Designing an antibody against a DUF4160 protein

An aspartate sits on a loop of our target, a DUF4160 domain-containing protein, where both chains of the starting antibody Fv reach it. Nearby lie methionines, a tyrosine, a tryptophan and several glutamates.

Target sequence: MPTVLRVGGYRFFFYSMEGNEPSHIHVESGENVAKYWLEPVSLAMNDGFRSHELTKLRMLVIEHKNTFREAWDAHFGS

Starting design: VH: QVQLVQSGAEVKKPGASVKVSCKASGYTFLLYYMNWVRQAPGQGLEWIGWIFPEEGTTKYNEKFKGRVTMTRDTSISTAYMELSRLRSDDTAVYYCATLVFRGYEQIPYWGQGTLVTVSS VL: DIQMTQSPSSLSASVGDRVTITCKASQNILDFLAWFQQKPGKAPKALIYSATSLQSGVPSRFSGSGSGTDFTLTISSLQPEDFATYYCQQLFNSPFTFGQGTKLEIK

The predicted pose of the binder on its target:
Amino acid sequence: MPTVLRVGGYRFFFYSMEGNEPSHIHVESGENVAKYWLEPVSLAMNDGFRSHELTKLRMLVIEHKNTFREAWDAHFGS
Amino acid sequence: QVQLVQSGAEVKKPGASVKVSCKASGYTFLLYYMNWVRQAPGQGLEWIGWIFPEEGTTKYNEKFKGRVTMTRDTSISTAYMELSRLRSDDTAVYYCATLVFRGYEQIPYWGQGTLVTVSS
Amino acid sequence: DIQMTQSPSSLSASVGDRVTITCKASQNILDFLAWFQQKPGKAPKALIYSATSLQSGVPSRFSGSGSGTDFTLTISSLQPEDFATYYCQQLFNSPFTFGQGTKLEIK
């Protein structure tokens, strides 16, 4: 499960294995977890984050979308 | 042809523990949250917790924290839920389920249920 | 915890009727809502995911609407096999709570 980015106390990563899911990124902070689709950026799963944090996280995912997509393609696209 | 097959019904005395198994097939077990839900006779549905099989990480409904343990064996694609210090109001059918949070891929499957009866 | 309140708790309707069941969340859950059908002695069956999306293999007479806090399940023309109990569930944040259920009786 490679870490792609650490910012603001958040860890952005994806798992080493994938199913048939579209490109996405996981985020964690403490016991809180969420998942965002990348195309387009939208919340896929949440457990623990409150609405205002999810809004902030969505903006971070949008801001770093190209980084996450490149890391995804490098890891799963070969 | 996704299937979630659970272990058989159990009768327990108060104070005992029960461990229910859920064997998954037809999808990639490691990549999807496994949820546990129960239903007391004649009552509604109650979410107990989830386990993420790849990491083995868990989240429990606070109501059950301290009495529930969720585990898995990835080599046989099987999830387990153990509930300890059983009480009569733990009598219920216990289900494992892959729930669709929000998303693209759909694996909304439920096990057949396991009746756990707690009686003196 | 997010509370889910269903209305009505039970209803009777005739074959061919349009039936609506509502579900209200105690806080905004976006579109993270599912609807299930449960027949006696059986596991629940998923009908609707993401508030409005029909599960594969579910008849088109079932539909879901709403977002935020107010959600509706509609059966456009009730069939005899639709006799069941219906549940909503929020999937926005744990504990992933269910509504109390709506028992639908035919006649």
């Amino acid at each position: 499960m490679p870490t792609v980015l650490r910012v603001g106390g958040y860890r952005f990563f994806f798992y080493s294995m994938e199913g048939n899911e579209p490109s996405h990124i996981h985020v964690e902070s403490g016991e809180n977890v969420a998942k965002y689709w990348l195309e387009p950026v939208s919340l896929a799963m949440n457990d623990g984050f409150r609405s205002h944090e999810l809004t902030k996280l969505r903006m971070l995912v949008i801001e770093h979308k190209n980084t996450f997509r490149e890391a995804w393609d490098a890891h799963f696209g070969s | 042809q996704v299937q979630l097959v659970q272990s058989g019904a159990e009768v327990k005395k108060p104070g005992a523990s029960v461990k229910v198994s859920c064997k998954a097939s037809g999808y990639t077990f490691l990549l999807y949250y496994m949820n546990w839900v129960r239903q007391a006779p004649g009552q509604g549905l109650e979410w107990i917790g989830w386990i993420f099989p790849e990491e083995g990480t868990t989240k429990y409904n606070e109501k059950f924290k301290g009495r529930v343990t969720m585990t898995r064996d990835t080599s046989i694609s099987t999830a387990y839920m153990e509930l300890s210090r059983l009480r009569s109001d733990d009598t219920a059918v216990y289900y494992c389920a892959t729930l669709v949070f929000r998303g693209y891929e759909q694996i909304p499957y439920w096990g057949q249920g396991t009746l756990v009866t707690v009686s003196s | 915890d997010i509370q889910m309140t269903q209305s009505p708790s039970s209803l009777s309707a005739s074959v061919g009727d349009r039936v609506t069941i509502t579900c209200k969340a105690s806080q905004n859950i976006l579109d993270f809502l599912a609807w299930f059908q449960q027949k006696p002695g059986k596991a629940p069956k998923a009908l609707i995911y993401s508030a409005t999306s029909l599960q594969s293999g579910v008849p088109s007479r079932f539909s879901g609407s709403g977002s935020g806090t107010d959600f509706t399940l509609t059966i456009s023309s009730l069939q005899p096999e639709d006799f069941a109990t219906y549940y909503c569930q929020q999937l926005f944040n744990s504990p992933f709570t269910f509504g109390q259920g709506t028992k639908l009786e035919i006649k």

Every structure and binding effect described here is computed, not measured. HC and LC mark the binder's heavy and light chains, and numbering runs sequentially along each chain. That aspartate is target D47. Each mutant is built on, and compared with, the current lead, initially the starting design.

Q: HC Y32 grazes target E21, while LC F92 rests on target L54 and hydrogen-bonds through its backbone to target N46. Is HC Y32R + LC F92R predicted to strengthen or weaken binding?

A: It is predicted to weaken it greatly. No reliable bound structure emerges, so contacts cannot tell us which arginine is responsible.

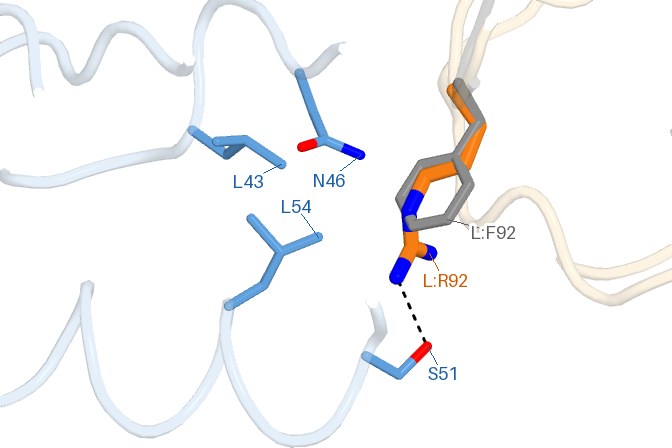
LC F92R, with the old side chain in gray, the new in orange, and target L43, N46, S51 and L54 in blue. The close-ups each come from a single predicted structure, whose polar contacts are dashed; a bond that most other predictions lack is treated as absent in the text.

Q: HC E105 touches target N20 and E21, bonding to the latter's backbone despite their like charges, and LC F32 covers target L43 and A44. Would HC E105Q + LC F32Q make the binder better?

A: Probably not; it looks far worse and cannot be placed confidently. Losing the aromatic packing may outweigh any relief from charge repulsion.

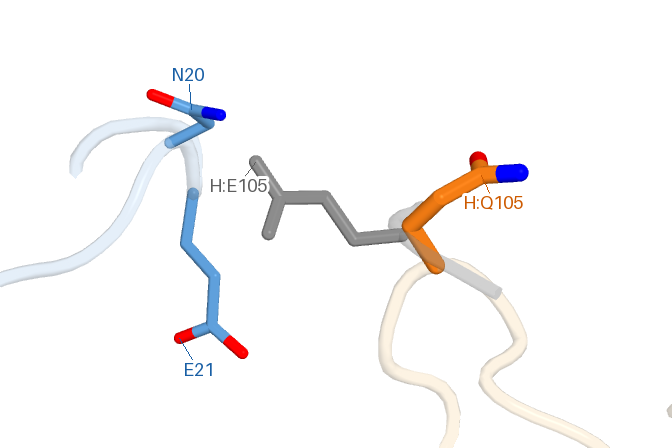
HC E105Q, overlaid on the earlier design's pose, beside target N20 and E21.

Q: HC E105D + LC F92N shortens the acid beside target E21 and puts an amide in place of the ring on target L54. What happens to affinity?

A: Predicted affinity falls sharply, and the binding geometry is uncertain. Lost hydrophobic contact is plausible, but either mutation could contribute.

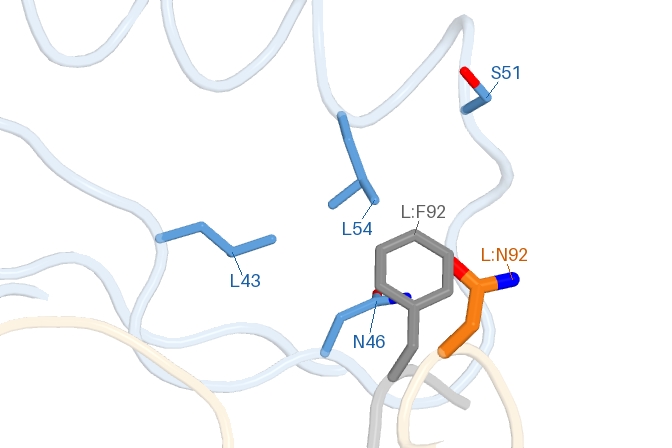
LC F92N with target L43, N46, S51 and L54.

Q: HC F101 lies against target M45, and LC S94 hydrogen-bonds to target D47. Is HC F101Y + LC S94Q a gain, a loss or neutral for binding?

A: A large predicted loss, with no dependable pose. Glutamine may be too long to reproduce serine's bond, though the pair does not isolate it.

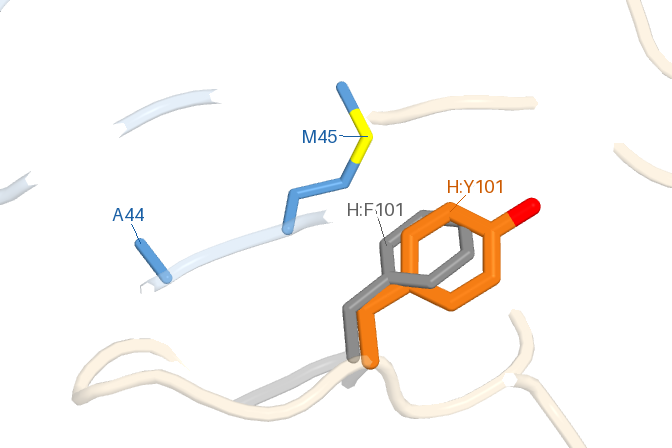
HC F101Y beside target A44 and M45.

Q: HC L30 contacts target M17, and LC F92 contacts target L54. Does HC L30I + LC F92H weaken or strengthen binding?

A: It greatly weakens modelled binding, leaving no trustworthy arrangement. The recurring loss of LC F92 suggests its hydrophobic ring matters, although it is never changed alone. The starting design remains the current lead.

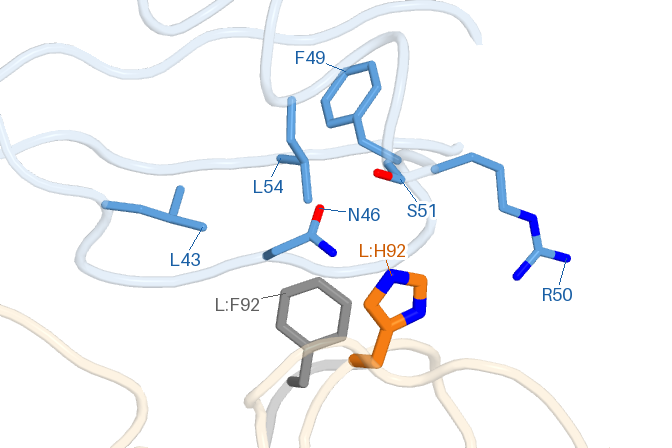
LC F92H among target L43, N46, F49, R50, S51 and L54.

Q: HC E54 leans on target Y15. Is HC E54Y predicted to strengthen or weaken binding?

A: It is predicted to strengthen it, and this mutant becomes the current lead. Tyrosine meets the same target ring, which probably prefers an uncharged, largely hydrophobic neighbor to a carboxylate.

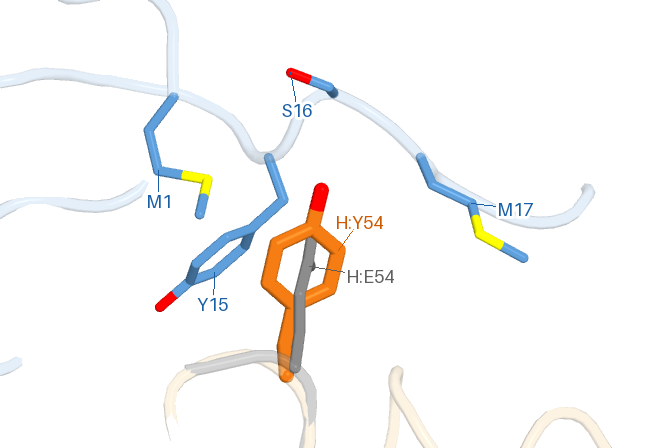
HC E54Y with target M1, Y15, S16 and M17.

Q: HC Y32 only brushes target E21, while HC Y104 sits against target P22 and W37. Would HC Y32M + HC Y104R make the binder better?

A: Probably, yes, and both mutations are carried forward. Methionine still hardly reaches target E21. Arginine retains contact with target W37 and adds hydrogen bonds to target S42 and the backbone of target E39 and P40. Its long stem and donor-rich tip seem suited to that job, though credit cannot yet be divided.

Elsewhere, HC L31 gains target Y15, HC F101 shifts from target M45 to E21 and W37, and HC K59 and HC R102 each lose a bond to the target backbone.

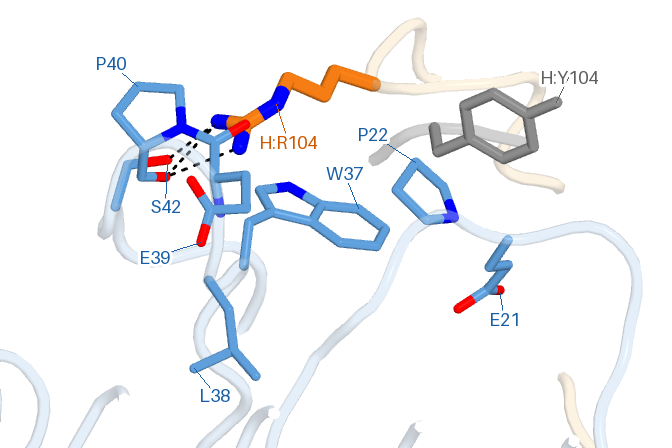
HC Y104R among target E21, P22, W37, E39, P40 and S42.

Q: HC L31 touches target Y15, M17 and E18, and HC Y54 now touches target Y15 and M17. What happens to affinity with HC L31R + HC Y54F?

A: Computed affinity falls. Arginine trades target Y15 for G19, while phenylalanine adds target M1. Poorer hydrophobic cover of target Y15 may be the cost, but the missing hydroxyl could also matter.

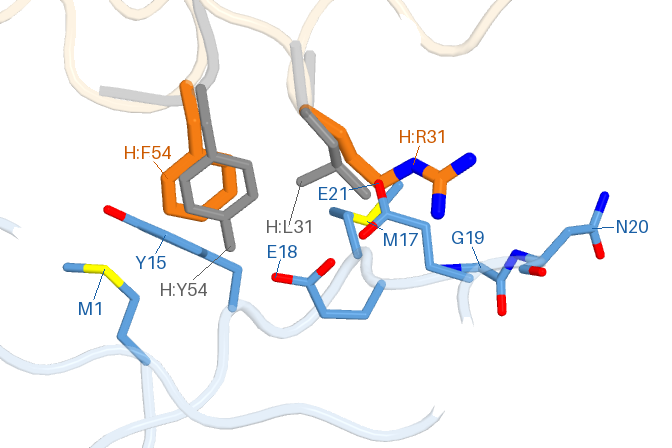
HC L31R + HC Y54F near target M1, Y15, M17, E18 and G19.

Q: HC F101 now nestles against target E21 and W37. Is HC F101K a gain, a loss or neutral?

A: A large predicted loss. Lysine keeps only target W37, and HC R104 loses that tryptophan and its bonds to the target backbone. New packing by HC W50 on target M45 and HC R104 on target P40 does not compensate. The ring probably helps hold the arginine in position.

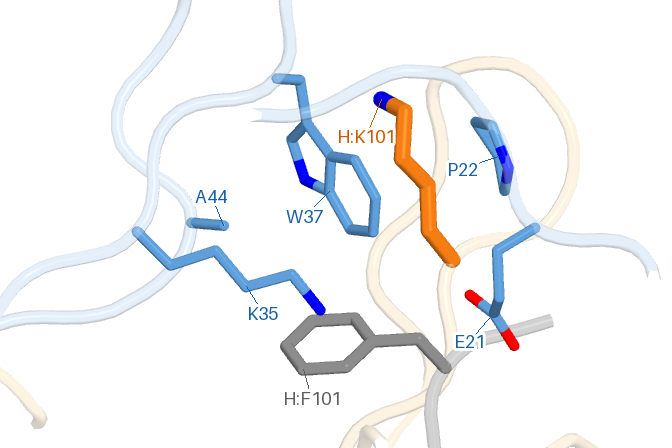
HC F101K with target E21, P22, K35, W37 and A44.

Q: HC R104 lies along target W37 and bonds to target E39, P40 and S42. Does HC R104I weaken or strengthen binding?

A: It weakens predicted binding. Isoleucine scarcely reaches target W37, and its side chain cannot hydrogen-bond, supporting the idea that arginine's reach and polar tip are useful.

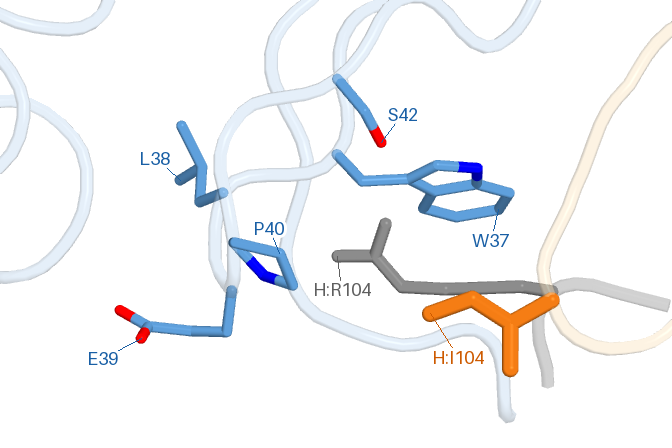
HC R104I beside target W37, L38, E39, P40 and S42.

Q: HC Y33 presses on target M45, while LC S94 bonds to target D47 through both backbone and side chain. Is HC Y33N + LC S94K predicted to strengthen or weaken binding?

A: It is predicted to weaken it severely, with no convincing complex. Removing the ring, crowding the aspartate or both could be responsible.

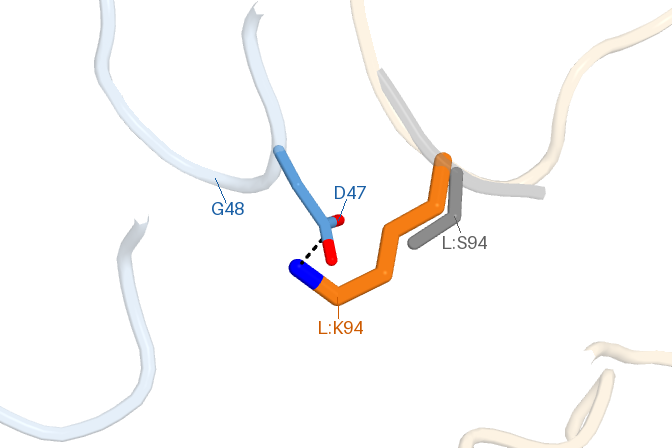
LC S94K near target D47 and G48.

Q: HC Y33 contacts target M45, and HC W50 hydrogen-bonds to target D47. Would HC Y33W + HC W50Y make the binder better?

A: Probably, yes; this becomes the current lead. The new tryptophan spans target V33, M45 and D47, while the tyrosine both bonds to and rests against target D47. HC F101 regains target M45, and HC K59 loses its packing against target D47. The exchanged rings seem to fit better as a pair.

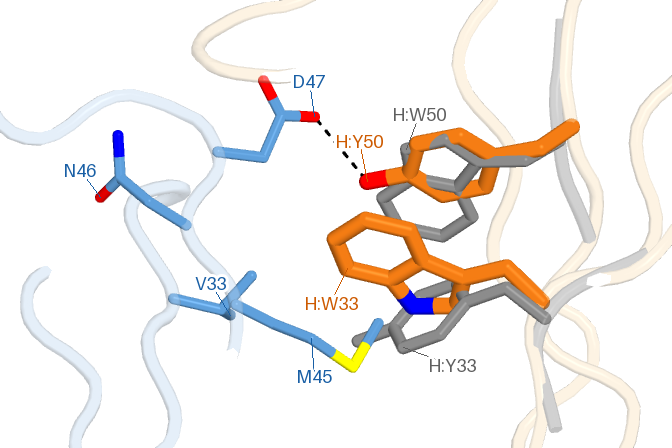
HC Y33W + HC W50Y with target V33, M45, N46 and D47.

Q: HC M32 makes only glancing contact with target E21. What happens to affinity with HC M32N?

A: Predicted affinity holds about steady, so methionine stays. Asparagine finds no lasting contact, and HC Y50 loses its packing on target D47. The methionine apparently contributes little directly.

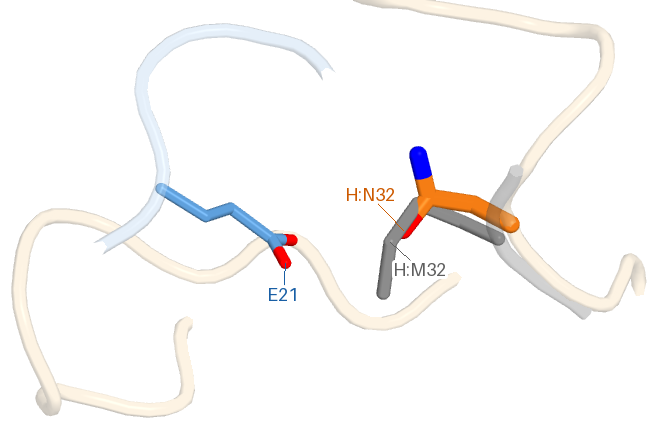
HC M32N beside target E21.

Q: HC F101 touches target E21, W37 and M45. Is HC F101Y alone a gain, a loss or neutral?

A: Neutral in the prediction, and it is not kept. Tyrosine preserves contact with target E21 and W37, exchanging target M45 for a bond to the backbone of target A44, seemingly an even trade. This casts suspicion on LC S94Q in the earlier pair, though the background differs.

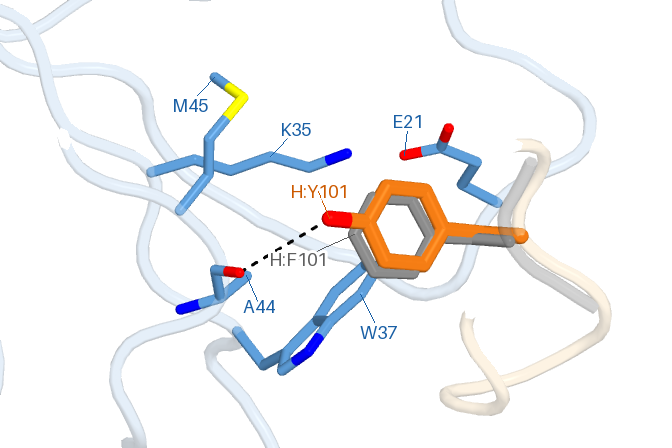
HC F101Y among target E21, K35, W37, A44 and M45.

Q: HC Q106 just skims target A44. Does HC Q106F weaken or strengthen binding?

A: It weakens computed binding. Phenylalanine makes no consistent target contact, and so small a change in contacts does not explain the decline.

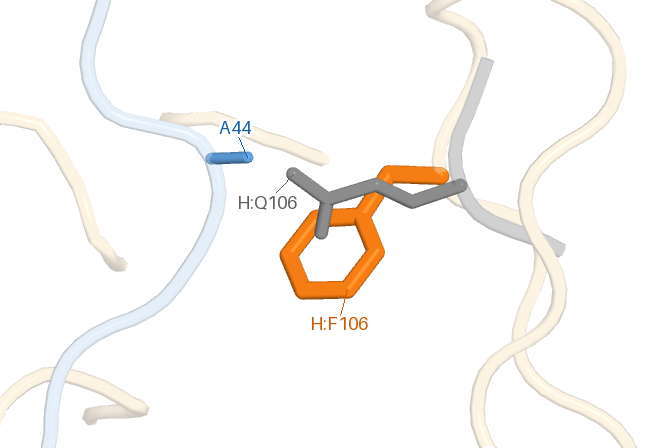
HC Q106F near target A44.

Q: HC M32 sits at the fringe of target E21. Is HC M32R predicted to strengthen or weaken binding?

A: Neither; predicted binding stays about the same, and the current lead stands. Arginine forms a salt bridge with target E21 but approaches positively charged target K35, which may cancel the benefit.

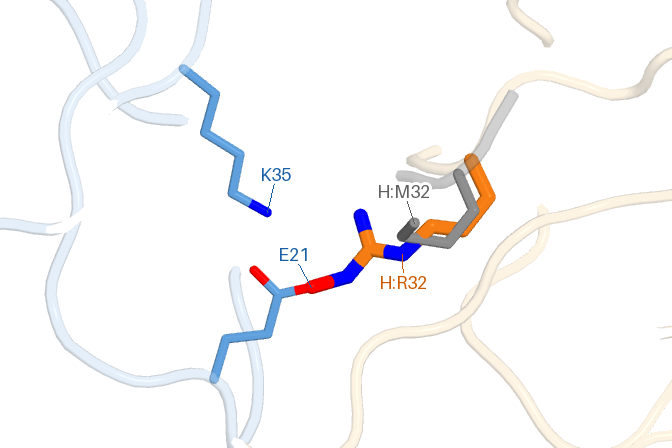
HC M32R with target E21 and K35.

Q: HC L31 rests on target Y15 and M17. Would HC L31N make the binder better?

A: Probably not; it looks unchanged, and leucine stays. Asparagine hydrogen-bonds to the backbone of target M17, perhaps making up for the lost packing.

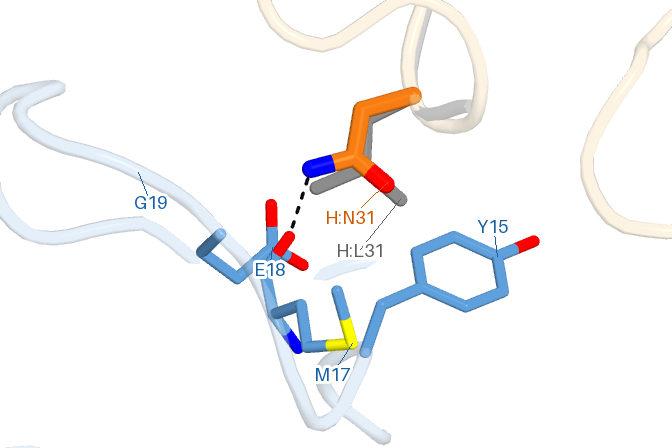
HC L31N beside target Y15, M17, E18 and G19.

Q: HC Y54 meets target M1 and Y15 in the current lead. What happens to affinity with HC Y54I?

A: Modelled affinity holds roughly steady, so tyrosine remains. Isoleucine keeps target Y15, to which HC E55 gains a hydrogen bond. Hydrophobic bulk may be enough here without an aromatic ring.

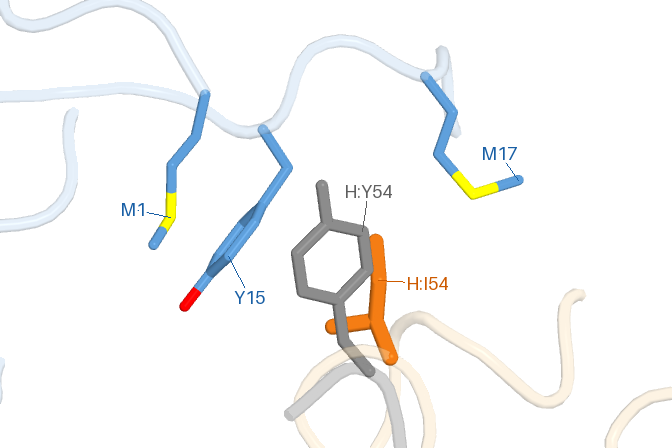
HC Y54I with target M1, Y15 and M17.

The best design overall carries HC Y32M + HC Y33W + HC W50Y + HC E54Y + HC Y104R, with LC unchanged. It is predicted to bind far better than the start, with a confidently modelled interface.

Final design: VH: QVQLVQSGAEVKKPGASVKVSCKASGYTFLLMWMNWVRQAPGQGLEWIGYIFPYEGTTKYNEKFKGRVTMTRDTSISTAYMELSRLRSDDTAVYYCATLVFRGREQIPYWGQGTLVTVSS VL: DIQMTQSPSSLSASVGDRVTITCKASQNILDFLAWFQQKPGKAPKALIYSATSLQSGVPSRFSGSGSGTDFTLTISSLQPEDFATYYCQQLFNSPFTFGQGTKLEIK

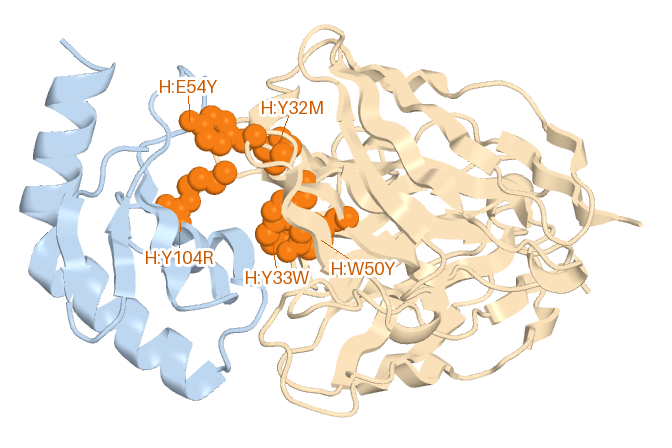
The whole final complex, with the target in pale blue, the binder in pale orange and side chains that differ from the start as orange spheres.

What does this target want? The predictions favor surrounding target D47 with hydrogen bonds from HC Y50 and a small LC S94, a salt bridge from HC K59, and aromatic packing from LC F96 and HC W33, which also covers target V33 and M45. Around target W37, they favor an aromatic ring at HC 101 and an arginine at HC 104 that reaches the target backbone. Target Y15 suits tyrosine or isoleucine at HC 54, alongside HC F52. HC 32 is permissive, and HC 31 accepts leucine or asparagine.

The predictions argue against lysine at HC 101, isoleucine at HC 104 and phenylalanine at HC 106. On the less direct evidence of paired mutations, they also favor keeping LC F32 and LC F92 against target L43 and L54, and avoiding polar replacements for those rings or long side chains at LC 94.